Scientist: The target is putative peroxiredoxin Rv2521 from Mycobacterium tuberculosis.

Target sequence: MTKTTRLTPGDKAPAFTLPDADGNNVSLADYRGRRVIVYFYPAASTPGCTKQACDFRDNLGDFTTAGLNVVGISPDKPEKLATFRDAQGLTFPLLSDPDREVLTAWGAYGEKQMYGKTVQGVIRSTFVVDEDGKIVVAQYNVKATGHVAKLRRDLSV

Starting binder: DYYMSIAEVLDLLEDLYAEFAFNKRNSRRARREMRYRLQRLQEQMERAPGDEEERRLAQQQLRMVQRALAQ

Predicted complex (target, then binder):
Amino acid sequence: MTKTTRLTPGDKAPAFTLPDADGNNVSLADYRGRRVIVYFYPAASTPGCTKQACDFRDNLGDFTTAGLNVVGISPDKPEKLATFRDAQGLTFPLLSDPDREVLTAWGAYGEKQMYGKTVQGVIRSTFVVDEDGKIVVAQYNVKATGHVAKLRRDLSV
Amino acid sequence: DYYMSIAEVLDLLEDLYAEFAFNKRNSRRARREMRYRLQRLQEQMERAPGDEEERRLAQQQLRMVQRALAQ
Repeated sequence: MTKTTRLTPGDKAPAFTLPDADGNNVSLADYRGRRVIVYFYPAASTPGCTKQACDFRDNLGDFTTAGLNVVGISPDKPEKLATFRDAQGLTFPLLSDPDREVLTAWGAYGEKQMYGKTVQGVIRSTFVVDEDGKIVVAQYNVKATGHVAKLRRDLSV
Repeated sequence: DYYMSIAEVLDLLEDLYAEFAFNKRNSRRARREMRYRLQRLQEQMERAPGDEEERRLAQQQLRMVQRALAQ
């Protein structure tokens, strides 16, 4: 039986091929030879996810100069992602995982506590994948606010 | 005394919104369950520790869920 486990530095990043906001397929393999920040968020066009995406947008130049690409993944369908991208002027790919297969494979979907009860949901998380496709940073349960600034410090960017 | 941080409340409100907003055929039972979850999150929000910016985002998300349920 296949089971979901959280990723840790040194793991091979689970592969994906997902449509972006325009319906074009983007694969993790497209980033071989380059580093990429892969982050997972609950839902496009919500206040928290908007803040997080805009922080990545505002810092994208510094990440690019440091040799880091940025990709965001959520369960939203491509049309919703296009609306989100255009409304917020986002300049990095947003990928659609409506069946939550990639979210689950990366440990970014699962059980959460709600006042003593268990619910299922997206776990806001951020990873860095190196040039060889290996996880070098894995951060689960990150905040919508202040996260990008913290990530920059953690990466010395 | 278990309670969630405001960041966790925000994430759960976003999950609730996504589930409701994209599921256009909500049964009467499903809408009642959503209202129950919303009420519990409102209660947690009053006591949840966290910074002011995250609290403002959670309040915005709460209003979005309330609006969606009122339809």

All structures and binding outcomes here are computed predictions, not measurements.

The first design swaps E14→D and A30→V in the binder. What do the original residues touch, and what happens?

Colleague: E14, in helix 1, lies against target P42 and T46, hydrogen-bonds to T46 and the G48 and C49 backbone, and forms a salt bridge with R124. A30, in helix 2, has no steady partner. Computed binding is essentially unchanged, so the starting binder remains the parent. V30 stays out of the interface, and the shorter aspartate keeps only P42 and R124, suggesting the hydrogen bonds are dispensable.

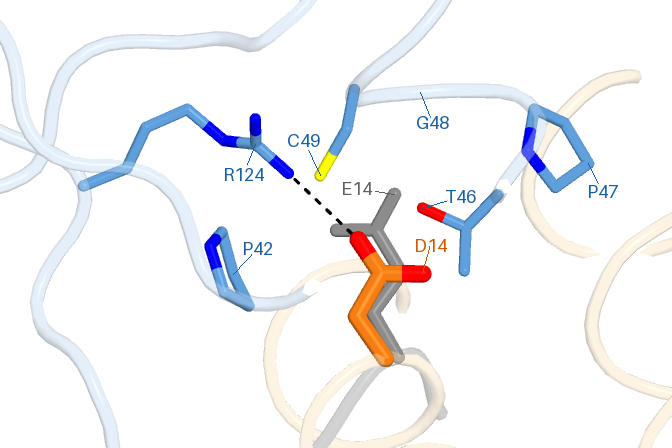
E14→D near target P42, T46 and R124, with the old side chain gray, the new one orange and target residues blue. Dashes in these pictures mark polar contacts in a single prediction; the discussion ignores those that don't recur across predictions.

Scientist: Another design pairs Q44→Y with L57→W. Binder Q44, in helix 2, touches target Y115, while L57, in helix 3, lies against target P47 and K51. How does it fare?

Colleague: It is expected to reduce affinity sharply. The binder can no longer be placed reliably, so there are no new contacts to interpret. The larger rings may crowd the interface, but neither swap can be singled out.

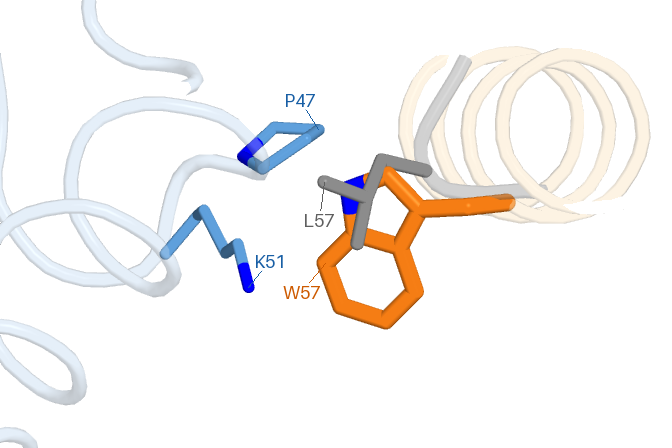
L57→W near target P47 and K51, with the old binder overlaid on the new pose.

Scientist: What about Y2→N, in the opening loop, where tyrosine rests on target Y115?

Colleague: The predicted effect is neutral. Asparagine still touches Y115 and binder Y3 joins it, which may compensate for the missing ring. Elsewhere, binder Y17 leaves target T46, and binder R37 leaves target M114.

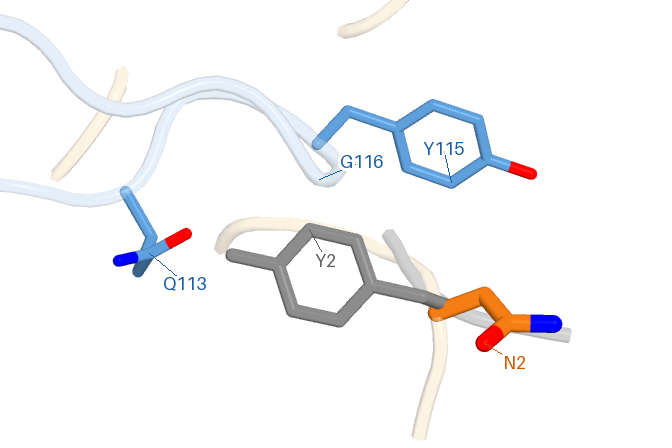
Y2→N near target Q113, Y115 and G116.

Scientist: Next, E14→D returns at the salt bridge to target R124, together with Q61→M. In helix 3, Q61 touches target T46 and P47.

Colleague: Computed binding holds steady. D14 again keeps target P42 and R124, while M61 keeps only T46. A flexible, nonpolar side chain seems tolerable at 61, at least in this pairing.

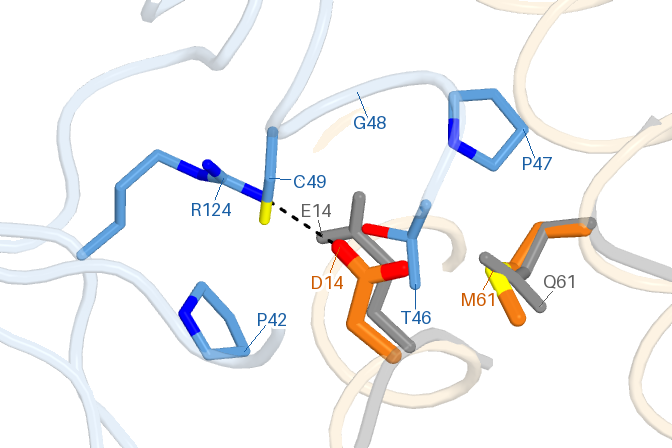
E14→D and Q61→M near target P42, T46, P47 and R124.

Scientist: What does E54→L do? This helix 3 glutamate forms a salt bridge with target K143 and a hydrogen bond with T145.

Colleague: Little change in affinity is expected. Leucine gives up those polar interactions but rests against both residues, so nonpolar contact may make up the difference.

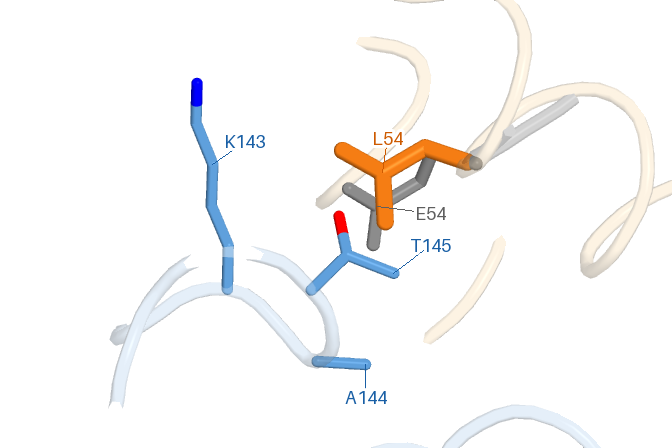
E54→L beside target K143, A144 and T145.

Scientist: And E14→D alone, shortening the side chain that reaches the backbone of target G48 and C49?

Colleague: It is computed to be neutral. D14 loses those backbone hydrogen bonds but keeps target P42, the hydrogen bond to T46 and the R124 salt bridge. Either acid appears to serve here.

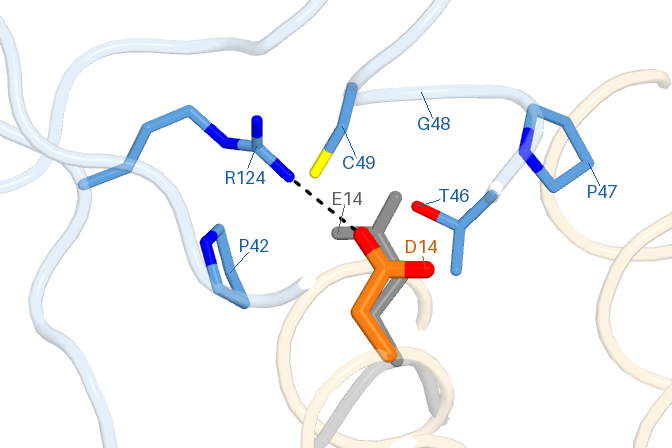
E14→D among target P42, T46, G48, C49 and R124.

Scientist: Now take R40→L with E54→Y. R40, in helix 2, lies against target Y115 and bonds to its backbone, while E54 holds target K143 and T145.

Colleague: The predicted effect is slightly negative. L40 touches Y115 without the hydrogen bond. Y54 touches K143 and bonds to T145 but cannot form a salt bridge, and binder E53 loses its own bridge to target K51. Weaker charge pairing may contribute, though the swaps aren't separated.

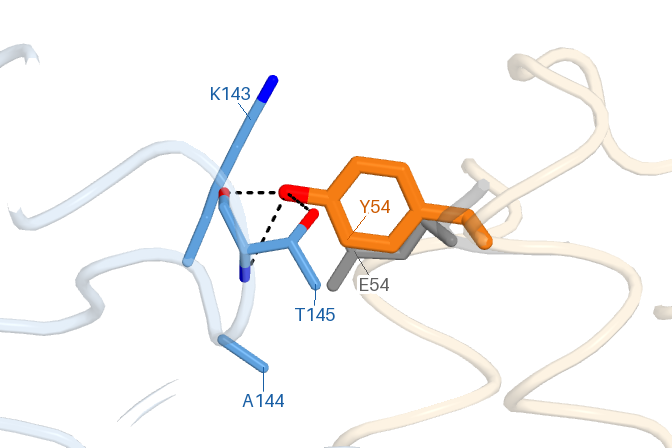
E54→Y beside target K143, A144 and T145.

Scientist: How about L10→M and E14→Y in helix 1? L10 only grazes target G48 and A144, and E14 is the acid paired with target R124.

Colleague: Computed binding goes down. M10 settles against G48, and Y14 against target P42, A43 and T46, but the glutamate's salt bridge and hydrogen bonds are gone. Since aspartate is tolerated, losing the charge is a plausible cause, although M10 could share the blame.

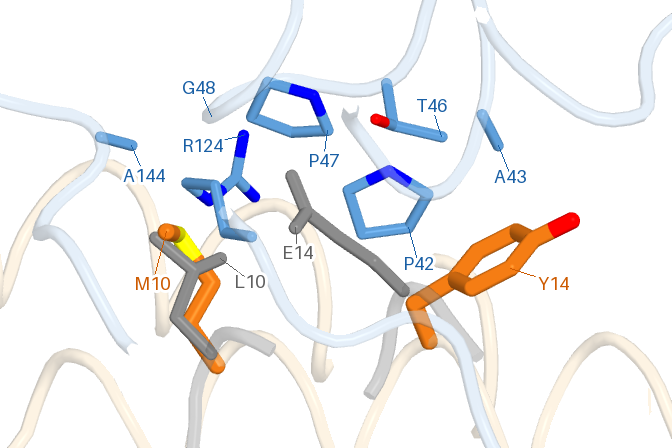
E14→Y and L10→M near target P42, A43, T46, G48 and R124.

Scientist: N23→G changes a loop residue just after helix 1 that has no lasting contact with the target. What follows?

Colleague: It is expected to enhance affinity, and this design becomes the parent. G23 makes no steady contact either, though binder A7 now meets target K143. The contacts hardly explain the gain. Glycine allows unusual backbone angles and may ease the turn between helices.

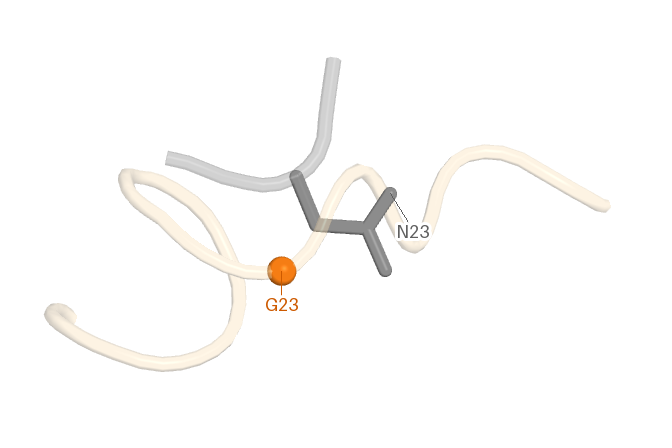
N23→G, with the old binder overlaid on the new pose and no target residue close enough to draw.

Scientist: On that parent come D1→E and L12→Q. D1 brushes target Y115, and L12, in helix 1, leans on target M114.

Colleague: The pair is computed to be favorable and is carried forward. Yet E1 has no steady partner, and Q12 only skims target Q113, M114 and Y115. Binder D11 also loses its bridge to target R124, and binder E14 its bonds to the target backbone. The contacts don't account for this improvement.

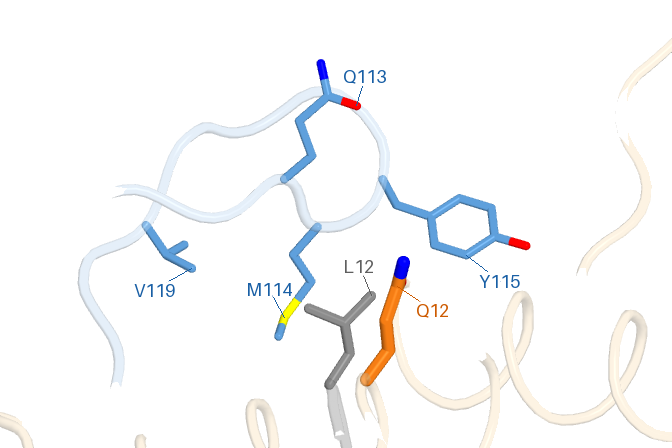
L12→Q near target Q113, M114, Y115 and V119.

Scientist: What of L10→Y with L57→W? L10 sits at the edge of target G48 and A144, and L57 covers target P47 and K51.

Colleague: The predicted effect is negative. Both rings reach P47 and G48, with Y10 bonding to the G48 backbone and W57 also touching target K51 and T145. However, binder E53 and E54 lose their salt bridges. The added bulk may displace helix 3. Both designs containing W57 lower predicted affinity, but neither tests it alone.

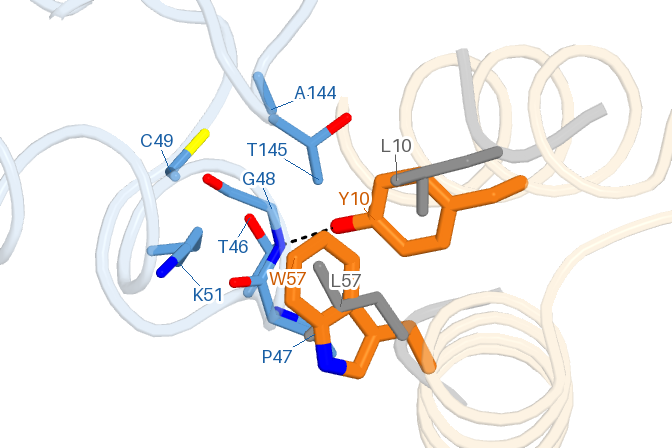
L57→W and L10→Y around target P47, G48, K51 and T145.

Scientist: Then there are L13→G in helix 1 and R25→D in the following loop. Neither original residue stays in touch with the target.

Colleague: Computed binding barely moves, so the parent stays. Neither replacement engages the target, which probably explains the tolerance.

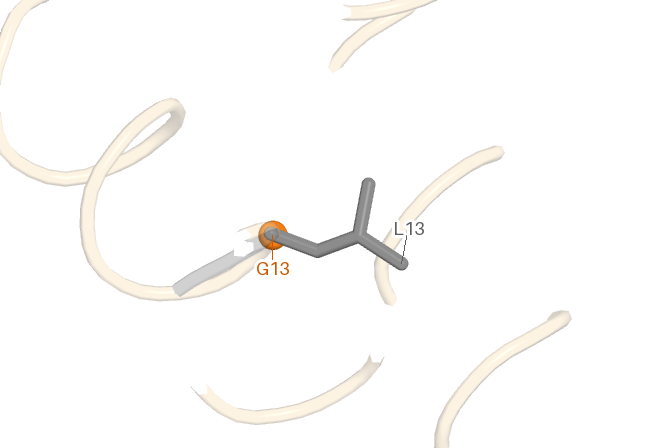
L13→G, with no target residue close enough to draw.

Scientist: Suppose R40→L is paired with E53→D. R40 contacts target Y115, and E53, in helix 3, pairs with target K51.

Colleague: Affinity is expected to stay about level. L40 still lies against Y115, while D53 loses steady contact with the target. The K51 salt bridge therefore seems dispensable in this setting.

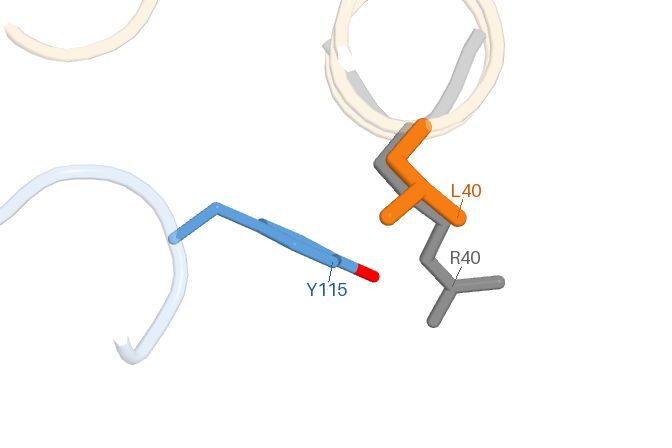
R40→L beside target Y115.

Scientist: What happens with F22→W and R37→Q? F22, at the end of helix 1, nestles against target A43, P75 and D76. R37, in helix 2, touches target M114.

Colleague: That design is computed to be unfavorable. Q37 keeps M114, but W22 leaves the phenylalanine's patch for target K80. Binder K24 and R25 also come near target R100 and K117, respectively. Poor fit of the larger ring and repulsion between positive charges could both matter, and so could losing the arginine.

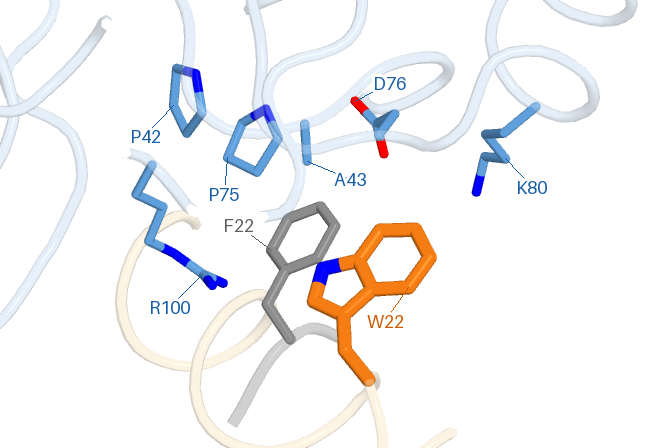
F22→W near target A43, P75, D76, K80 and R100.

Scientist: And M4→L with E19→M? M4, in the opening loop, grazes target Y115, while E19, in helix 1, only just reaches target M114 and V119.

Colleague: Computed binding goes up slightly, making this the parent. L4 has no steady contact, but M19 rests against target M114. A nonpolar neighbor plausibly suits that methionine better than a carboxylate, though the gain belongs to the pair.

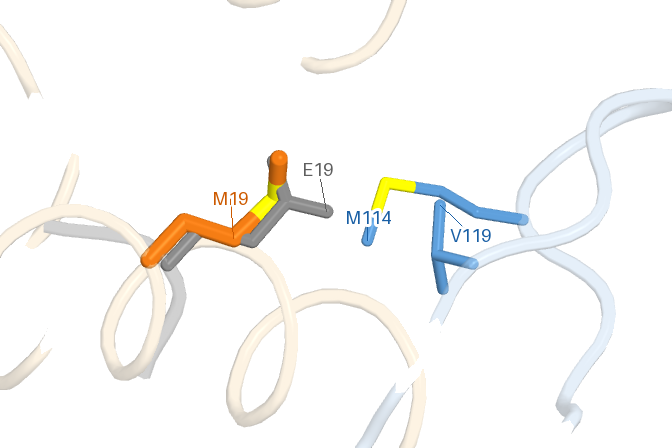
E19→M beside target M114 and V119.

Scientist: Here R40→E accompanies E54→Y. In the parent, R40 hydrogen-bonds to target Y115, and E54 engages target K143 and T145.

Colleague: Together they are expected to reduce affinity. E40 touches Y115 without bonding, and Y54 keeps T145 but loses K143. The salt bridge between binder E33 and target K117 also disappears. Lost charge pairing may again be involved, but the neutral E54→L result argues against blaming the K143 bridge alone.

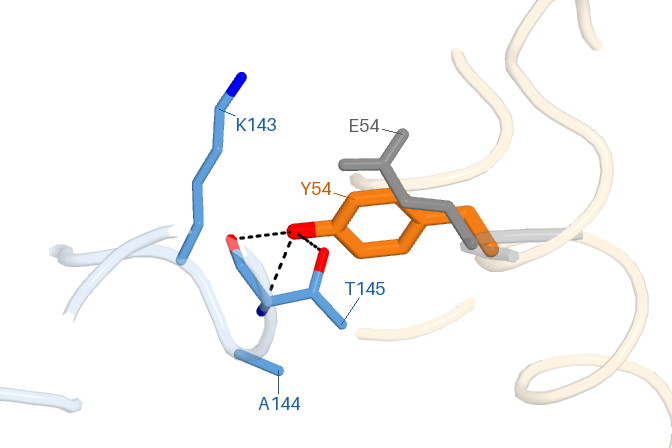
E54→Y near target K143, A144 and T145.

Scientist: What if E54→D shortens that same acid, alongside Y36→H at a helix 2 position that doesn't consistently reach the target?

Colleague: The predicted effect is negligible. H36 stays out of the interface, and D54 preserves the salt bridge to target K143 and the hydrogen bond to T145. Aspartate apparently reaches far enough.

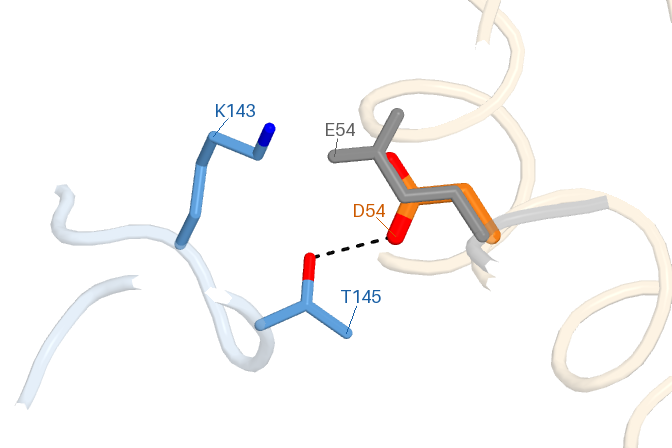
E54→D beside target K143 and T145.

Scientist: Consider F22→Q with M64→T. F22 occupies the target's A43, P75 and D76 patch, and M64, in helix 3, covers target T46 and P47.

Colleague: Computed binding goes down steeply. Q22 still touches P75 and D76, and it hydrogen-bonds to target D76, R100 and the P42 backbone, while T64 loses steady contact. The new bonds probably can't repay the lost nonpolar surface, since polar groups must shed water to form them. Either swap could dominate.

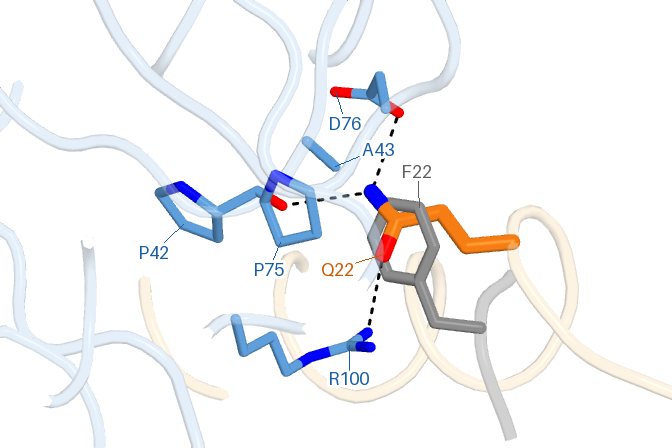
F22→Q among target P42, A43, P75, D76 and R100.

Scientist: How does Q61→I fare? In this parent, the glutamine touches target P47.

Colleague: It is computed to be slightly unfavorable. I61 touches both T46 and P47 on the target, but helix 1 contacts shift: binder D11 trades target K112 for R124, and binder E14 and L16 leave target P42 and M114. Given that methionine was tolerated earlier, isoleucine's rigid, branched shape may be the difficulty.

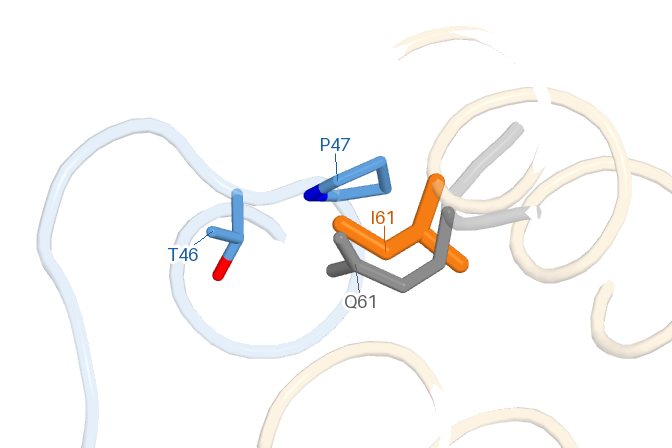
Q61→I beside target T46 and P47.

Scientist: Which design comes out best overall?

Colleague: The one carrying N23→G, D1→E, L12→Q, M4→L and E19→M. Its predicted binding is far better than the starting binder's, and its modeled interface is confident.

Final sequence: EYYLSIAEVLDQLEDLYAMFAFGKRNSRRARREMRYRLQRLQEQMERAPGDEEERRLAQQQLRMVQRALAQ

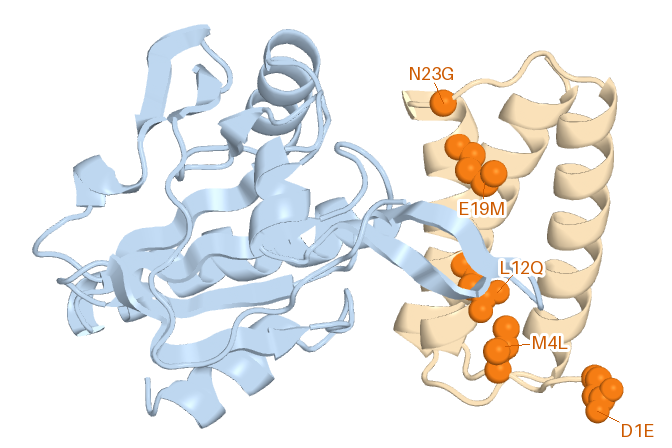
The whole final complex, with the target pale blue, the binder pale orange and side chains that differ from the start as orange spheres.

Scientist: So what does this target want from a binder?

Colleague: On helix 1, the predictions favor an acid of either length at 14, facing target R124, and phenylalanine at 22 against target A43, P75 and D76. In the best model, binder D11 and D15 pair with target K112, while binder Q12, L16, M19 and R37 surround target M114. Binder R40 and Q44 meet target Y115, and binder E33 pairs with target K117. Glycine is favored in the loop at 23, even without direct contact.

On helix 3, they favor keeping L57, Q61 and M64 around target P47. Binder E53 and E54 complement target K51 and K143, though neither bridge looks essential, and 54 accepts aspartate or leucine.

They mildly disfavor isoleucine at 61. Judging only from paired swaps, they also warn against large rings at 10, 14, 44, 54 and 57, against tryptophan or glutamine at 22, and against threonine at 64. Well-fitting nonpolar side chains and matched charges appear more valuable than extra bulk or extra hydrogen bonds.